# A minibinder for Dielma fastidiosa PTS lactose/cellobiose transporter subunit IIA

Target sequence: MNNSEMEALIMQLIMNSGNAKSLAMEAIKFARSNQLGEAEAKISEASDAINLAHNIQTQLLTLEASGQDFKFSLLLTHSQDHMMNSITTIDLAKEFVYLWKSLKGETN

Starting binder, 90 residues: SLDEDRIAAYKQEIYNGELLIEMGVDDPEARELIAEMEELIAEYEELIENGEDTDDVVEELDIRFIALSRVNERIFPEALREVFNDAMNQ

This is the structural model for those sequences.
């Protein structure tokens, strides 16, 4: 049960981080289609989703600090990498939408 | 449940791979992993429904899930470049 509960949190962290990344990639797609309002909305949604992932990461850290016996695993390691990559993807998507606006010259 | 959380995570990574293909990077390794994972997810769901042991299929899925994540990360800069090149050629 405790190992199953920890793995569930790991998978939830991965899923919510992946959702944030998907939303960021959708923002790039909308910008590519000149739907800048939709692109900005997706960026905002991505930021909200990463906050949910961050909350789950905090739960994992709290369990570790409480003396929970954490076993090292590739899945746990992957969950941290996945979250960091998603944050970077969001940041790059924001810059890409901004660059697209500049290239169009419409939204300075 | 853990089963639901696993399936959600696997499907999310597949969706990320499909988005990258839509952005213009059609990678054969990504397509192969996606196809294999879709088959394994169907098997996983069937084993769950039948109350059968899922350990082997979860192991196969976890291996491919991590591999697909790495392939998707390799592809993402290329996909972004494709979008940028389209903008510069407009």

The target site is helical. Binder helix 1 runs from target E7 past M25 to K29, while helix 3 reaches from target H78 toward R32, F96 and W100. All structures and binding effects here are predicted, not measured.

Changes are always in the binder. Each mutant is built on and compared with the baseline, the best design so far, and only superior mutants are carried forward.

## The interface ends and helix 3

Q: What does F84L together with A87I, written F84→L/A87→I, do?

A: It ties with the baseline by the score. Position 84 loses target F96 and L99, while isoleucine 87 keeps target W100 and adds F96. Loss and gain may cancel.

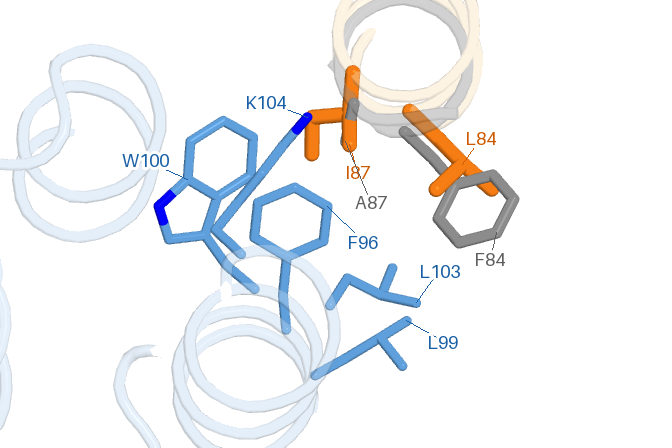
F84→L/A87→I near target F96, L99 and W100, with old side chains gray, new ones orange and target residues blue. Dashes in these pictures mark polar contacts in a single prediction; some don't hold up in repeat predictions, and the text doesn't count them.

Q: How does L2→M/L80→Q fare?

A: The score is essentially unchanged. Methionine 2 adds target M11, and position 80 stays marginal. Binder E13 gains a salt bridge to target K21, but binder R6 loses its bridge to target E7.

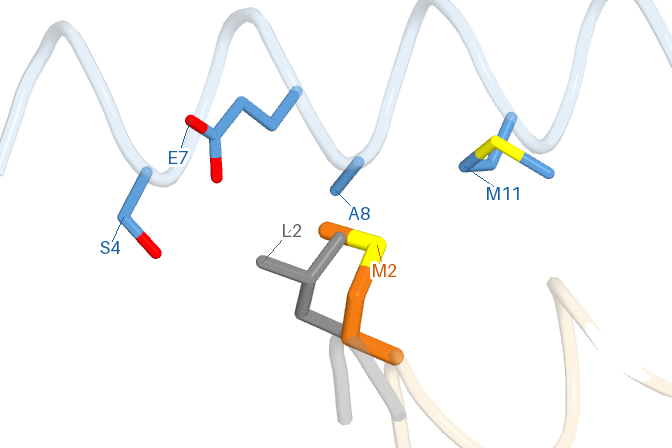
L2→M beside target E7, A8 and M11.

Q: What about E13→L/F65→W?

A: This mutant is inferior by the score. Binder F65 had rested on target I14, L75 and H78, and binder E13 grazed target H82. The mutant cannot be placed reliably, so contacts cannot explain the result.

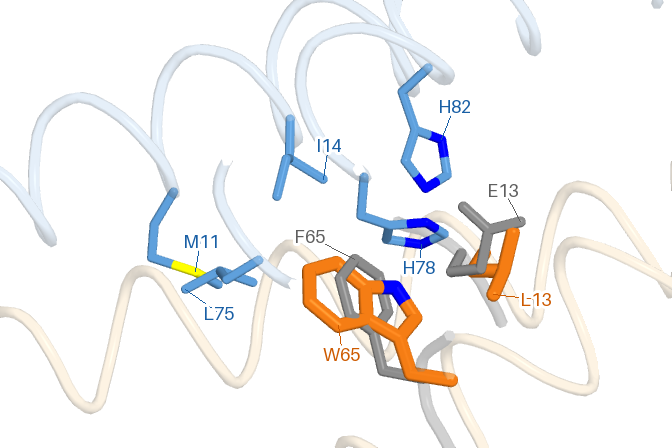
E13→L/F65→W with target I14, L75, H78 and H82.

Q: What follows from L80→I?

A: It scores about level. Either side chain only brushes target I28, so reshaping it probably matters little.

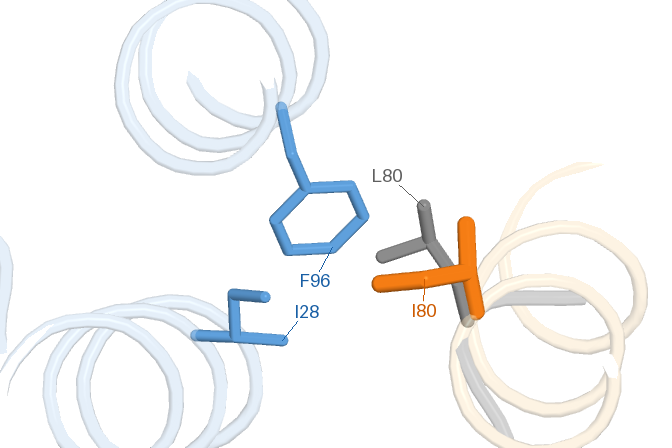
L80→I near target I28 and F96.

Q: How does F76→E/D86→E compare?

A: It is superior by the score and becomes the baseline. Phenylalanine 76 lay against target M25, I28 and T89. Glutamate instead forms a salt bridge with target K21 and a hydrogen bond with T89. The longer acid at 86 retains its bridge to target R32 and reaches W100. Either change could supply the gain.

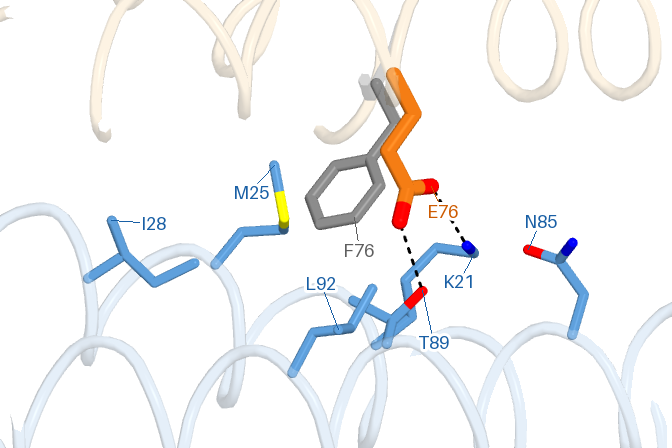
F76→E among target K21, M25, I28 and T89.

## Helix 1 and the target's aromatic patch

Q: What happens with N16→V/V83→F?

A: By the score, it is far inferior. Position 16 still touches target K21. Valine 83 contacted target I28, R32, F96 and W100, but phenylalanine loses both aromatics, and binder A87 and M88 leave target L99. Excess bulk may be responsible, though removing the polar group at 16 could contribute.

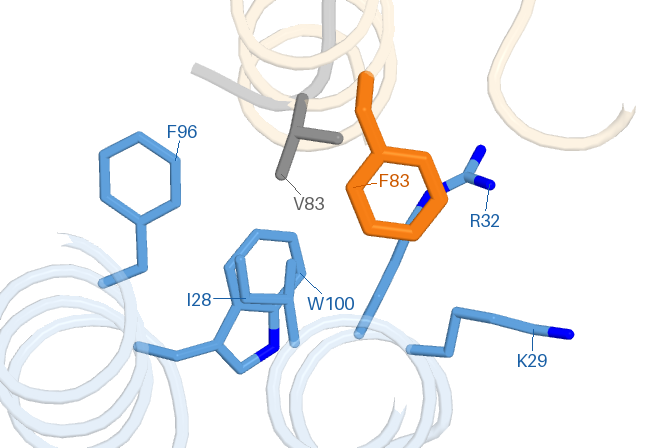
V83→F with target I28, R32, F96 and W100.

Q: And R6→Q/A87→N?

A: The mutant is far inferior by the score. Neutral glutamine 6 loses the salt bridge to target E7. Asparagine 87 loses target L99 and puts an amide against a hydrophobic surface. Both are plausible costs.

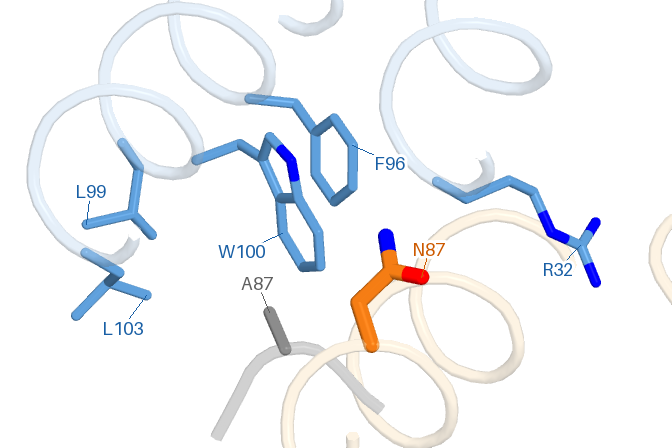
A87→N near target F96, L99 and W100.

Q: Where does Q12→V/E22→W stand?

A: It is inferior by the score. Valine 12 cannot make glutamine's hydrogen bond to the backbone of target N19. Tryptophan 22 lies against target K29 and R32 but gives up the K29 salt bridge. Packing seems a poor substitute for these polar links.

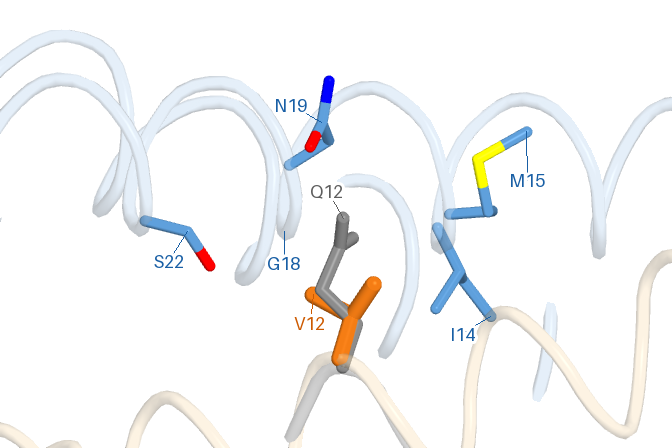
Q12→V beside target G18, N19 and S22.

Q: What does L2→N/E86→K do?

A: The result is inferior by the score. Asparagine 2 trades packing against target E7 and M11 for a hydrogen bond to S4. Lysine 86 loses target W100 and sets a positive charge beside R32, probably turning attraction into repulsion.

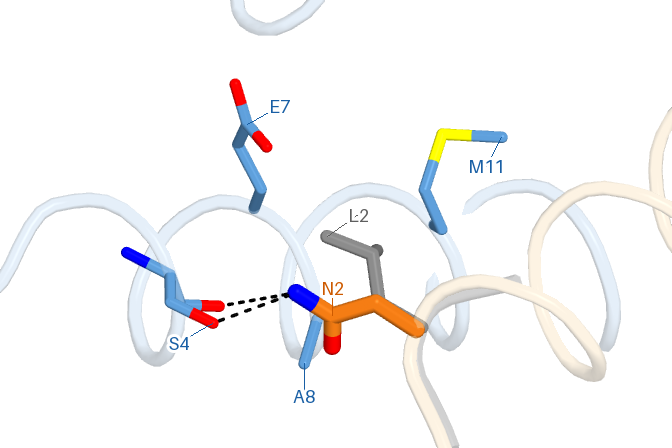
L2→N with target S4, E7, A8 and M11.

Q: How does R6→M/V83→L fare?

A: By the score, this pair is inferior. Methionine 6 keeps target M11 but cannot pair with the charge of E7. Leucine 83 holds target R32 and F96 while losing I28 and W100. This mutant does not separate the two effects.

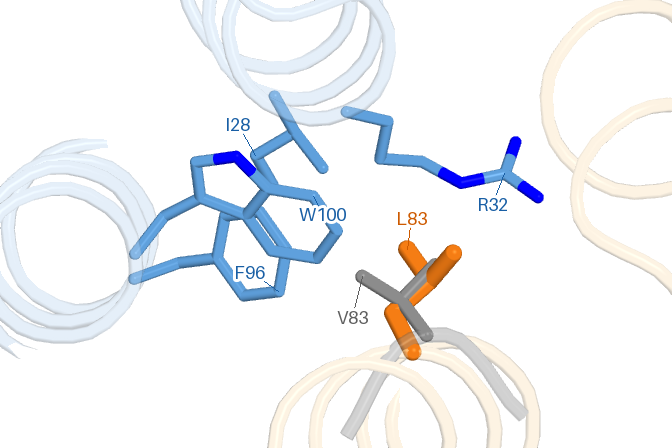
V83→L among target I28, R32, F96 and W100.

## Along helix 3 and the middle of helix 1

Q: What comes of D62→E?

A: It is superior by the score and is carried forward. Aspartate sat near the like charge of target E7, whereas glutamate rests against target L75. The extra methylene may ease repulsion while adding packing.

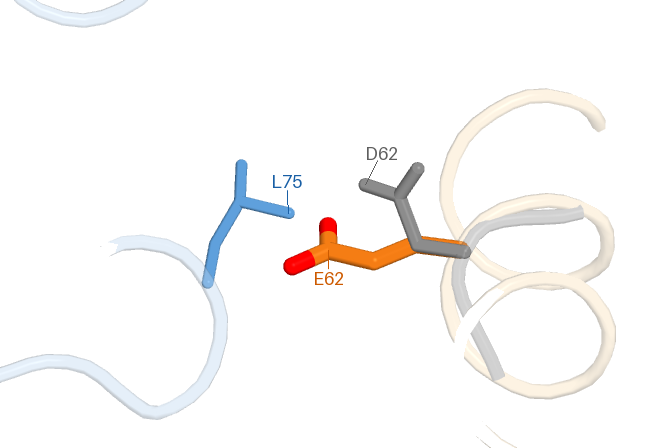
D62→E beside target L75.

Q: What about Y15→R/L80→E?

A: The score is about the same. Arginine 15 replaces tyrosine's packing and hydrogen bond with a salt bridge to target E26. Glutamate 80 touches target L92 and F96, as leucine does in this baseline, suggesting a tolerant position.

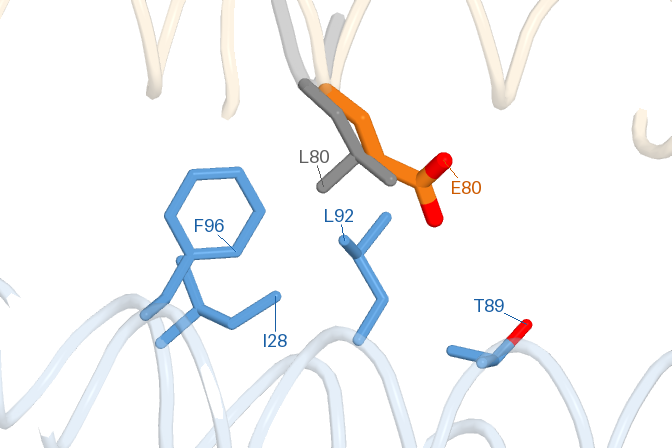
L80→E near target L92 and F96.

Q: How does M23→L/F84→N compare?

A: It proves inferior by the score. Leucine 23 keeps target M25, adds K29 and makes a backbone hydrogen bond to R32. However, asparagine 84 loses target L99, and binder V83 loses target F96. Since leucine at 84 was tolerated in another pairing, polarity may be the difficulty.

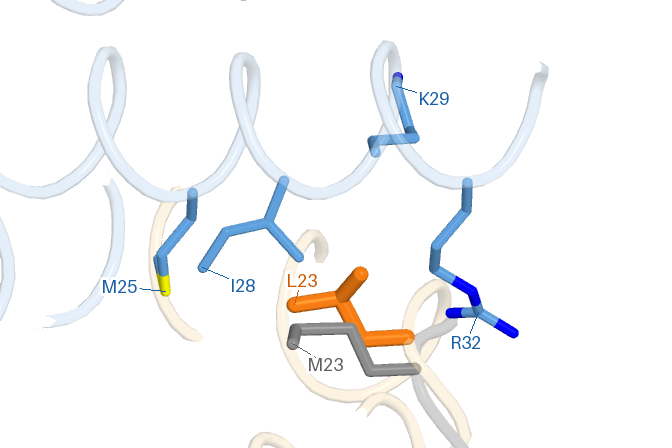
M23→L with target M25, K29 and R32.

Q: What happens with E13→Y/E76→M?

A: It is level by the score. Tyrosine 13 reaches target I14 and G18 and hydrogen bonds to H82, which glutamate only grazed. Methionine 76 gives up the polar links to target K21 and T89. One change may offset the other.

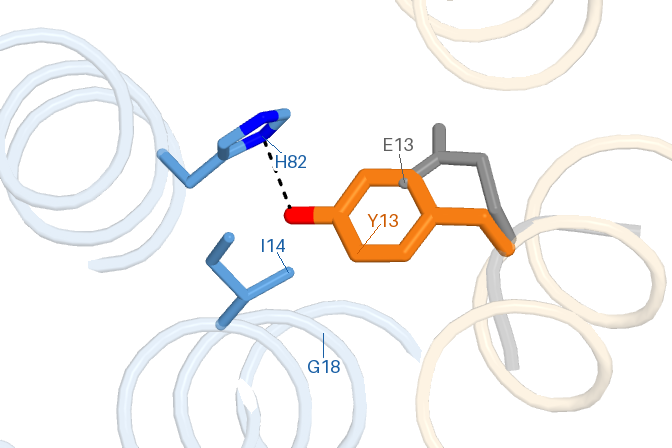
E13→Y beside target I14, G18 and H82.

Q: What does V83→L do alone?

A: It is inferior by the score. Position 83 loses target F96, and binder A87 loses target L99. As with phenylalanine, a side chain larger than valine seems to keep this end of the helix from seating closely.

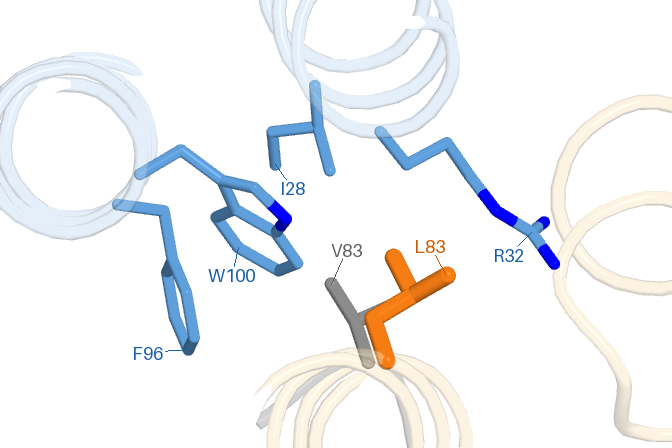
V83→L near target I28, R32, F96 and W100.

Q: Where does E62→R/F65→Y stand?

A: Superior by the score, it becomes the baseline. Arginine 62 leaves target L75 and finds no lasting partner. Tyrosine 65 gives up target M11, I14 and L75 but adds a hydrogen bond to H78. That bond may help, as may removing an acid from the vicinity of target E7, but neither change is tested alone.

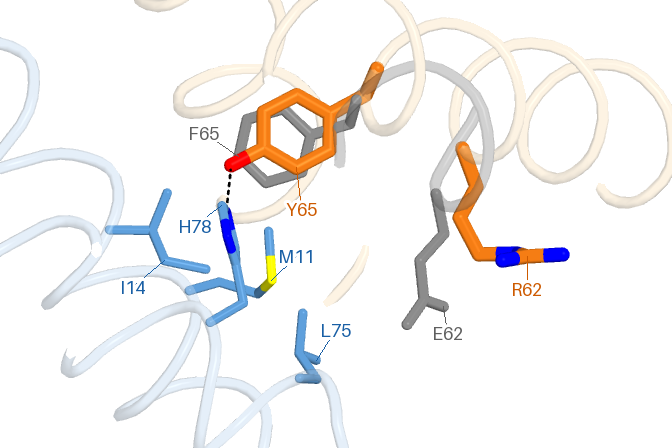
E62→R/F65→Y with target M11, I14, L75 and H78.

## The whole interface

The best design carries D62→R/F65→Y/F76→E/D86→E. It is far superior to the start by the score, and its interface is predicted with confidence.

Final sequence: SLDEDRIAAYKQEIYNGELLIEMGVDDPEARELIAEMEELIAEYEELIENGEDTDDVVEELRIRYIALSRVNERIEPEALREVFNEAMNQ

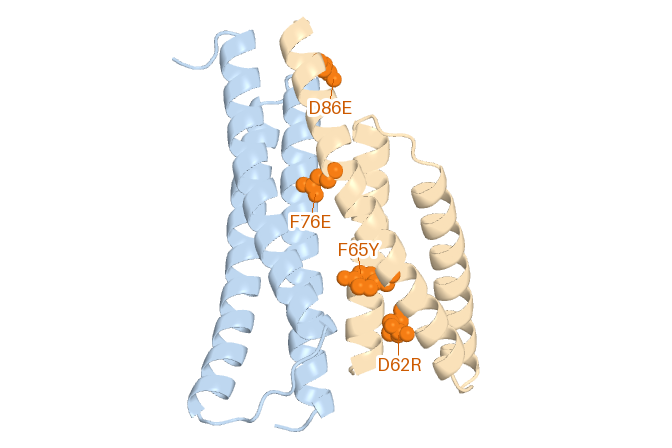
The final complex, with the target pale blue, the binder pale orange and side chains that differ from the start as orange spheres.

On binder helix 1, the predictions favor keeping polar partners: R6 for target E7, Q12 for the target backbone around G18 and N19, and E22 for target K29. Binder L19, L20 and M23 cover target M25.

On helix 3, they favor tyrosine 65 for target H78, glutamate 76 for target K21 and T89, and glutamate 86 for target R32, although each arrived as part of a pair. The patch around target F96, L99 and W100 suits a compact valine at 83 with nonpolar neighbors at 84 and 87. Position 80 accepts varied side chains.

The predictions disfavor extra bulk at 83 and aspartate at 62. Less directly, paired changes argue against amides at 84 or 87, a positive charge at 86 and the loss of helix 1's polar links.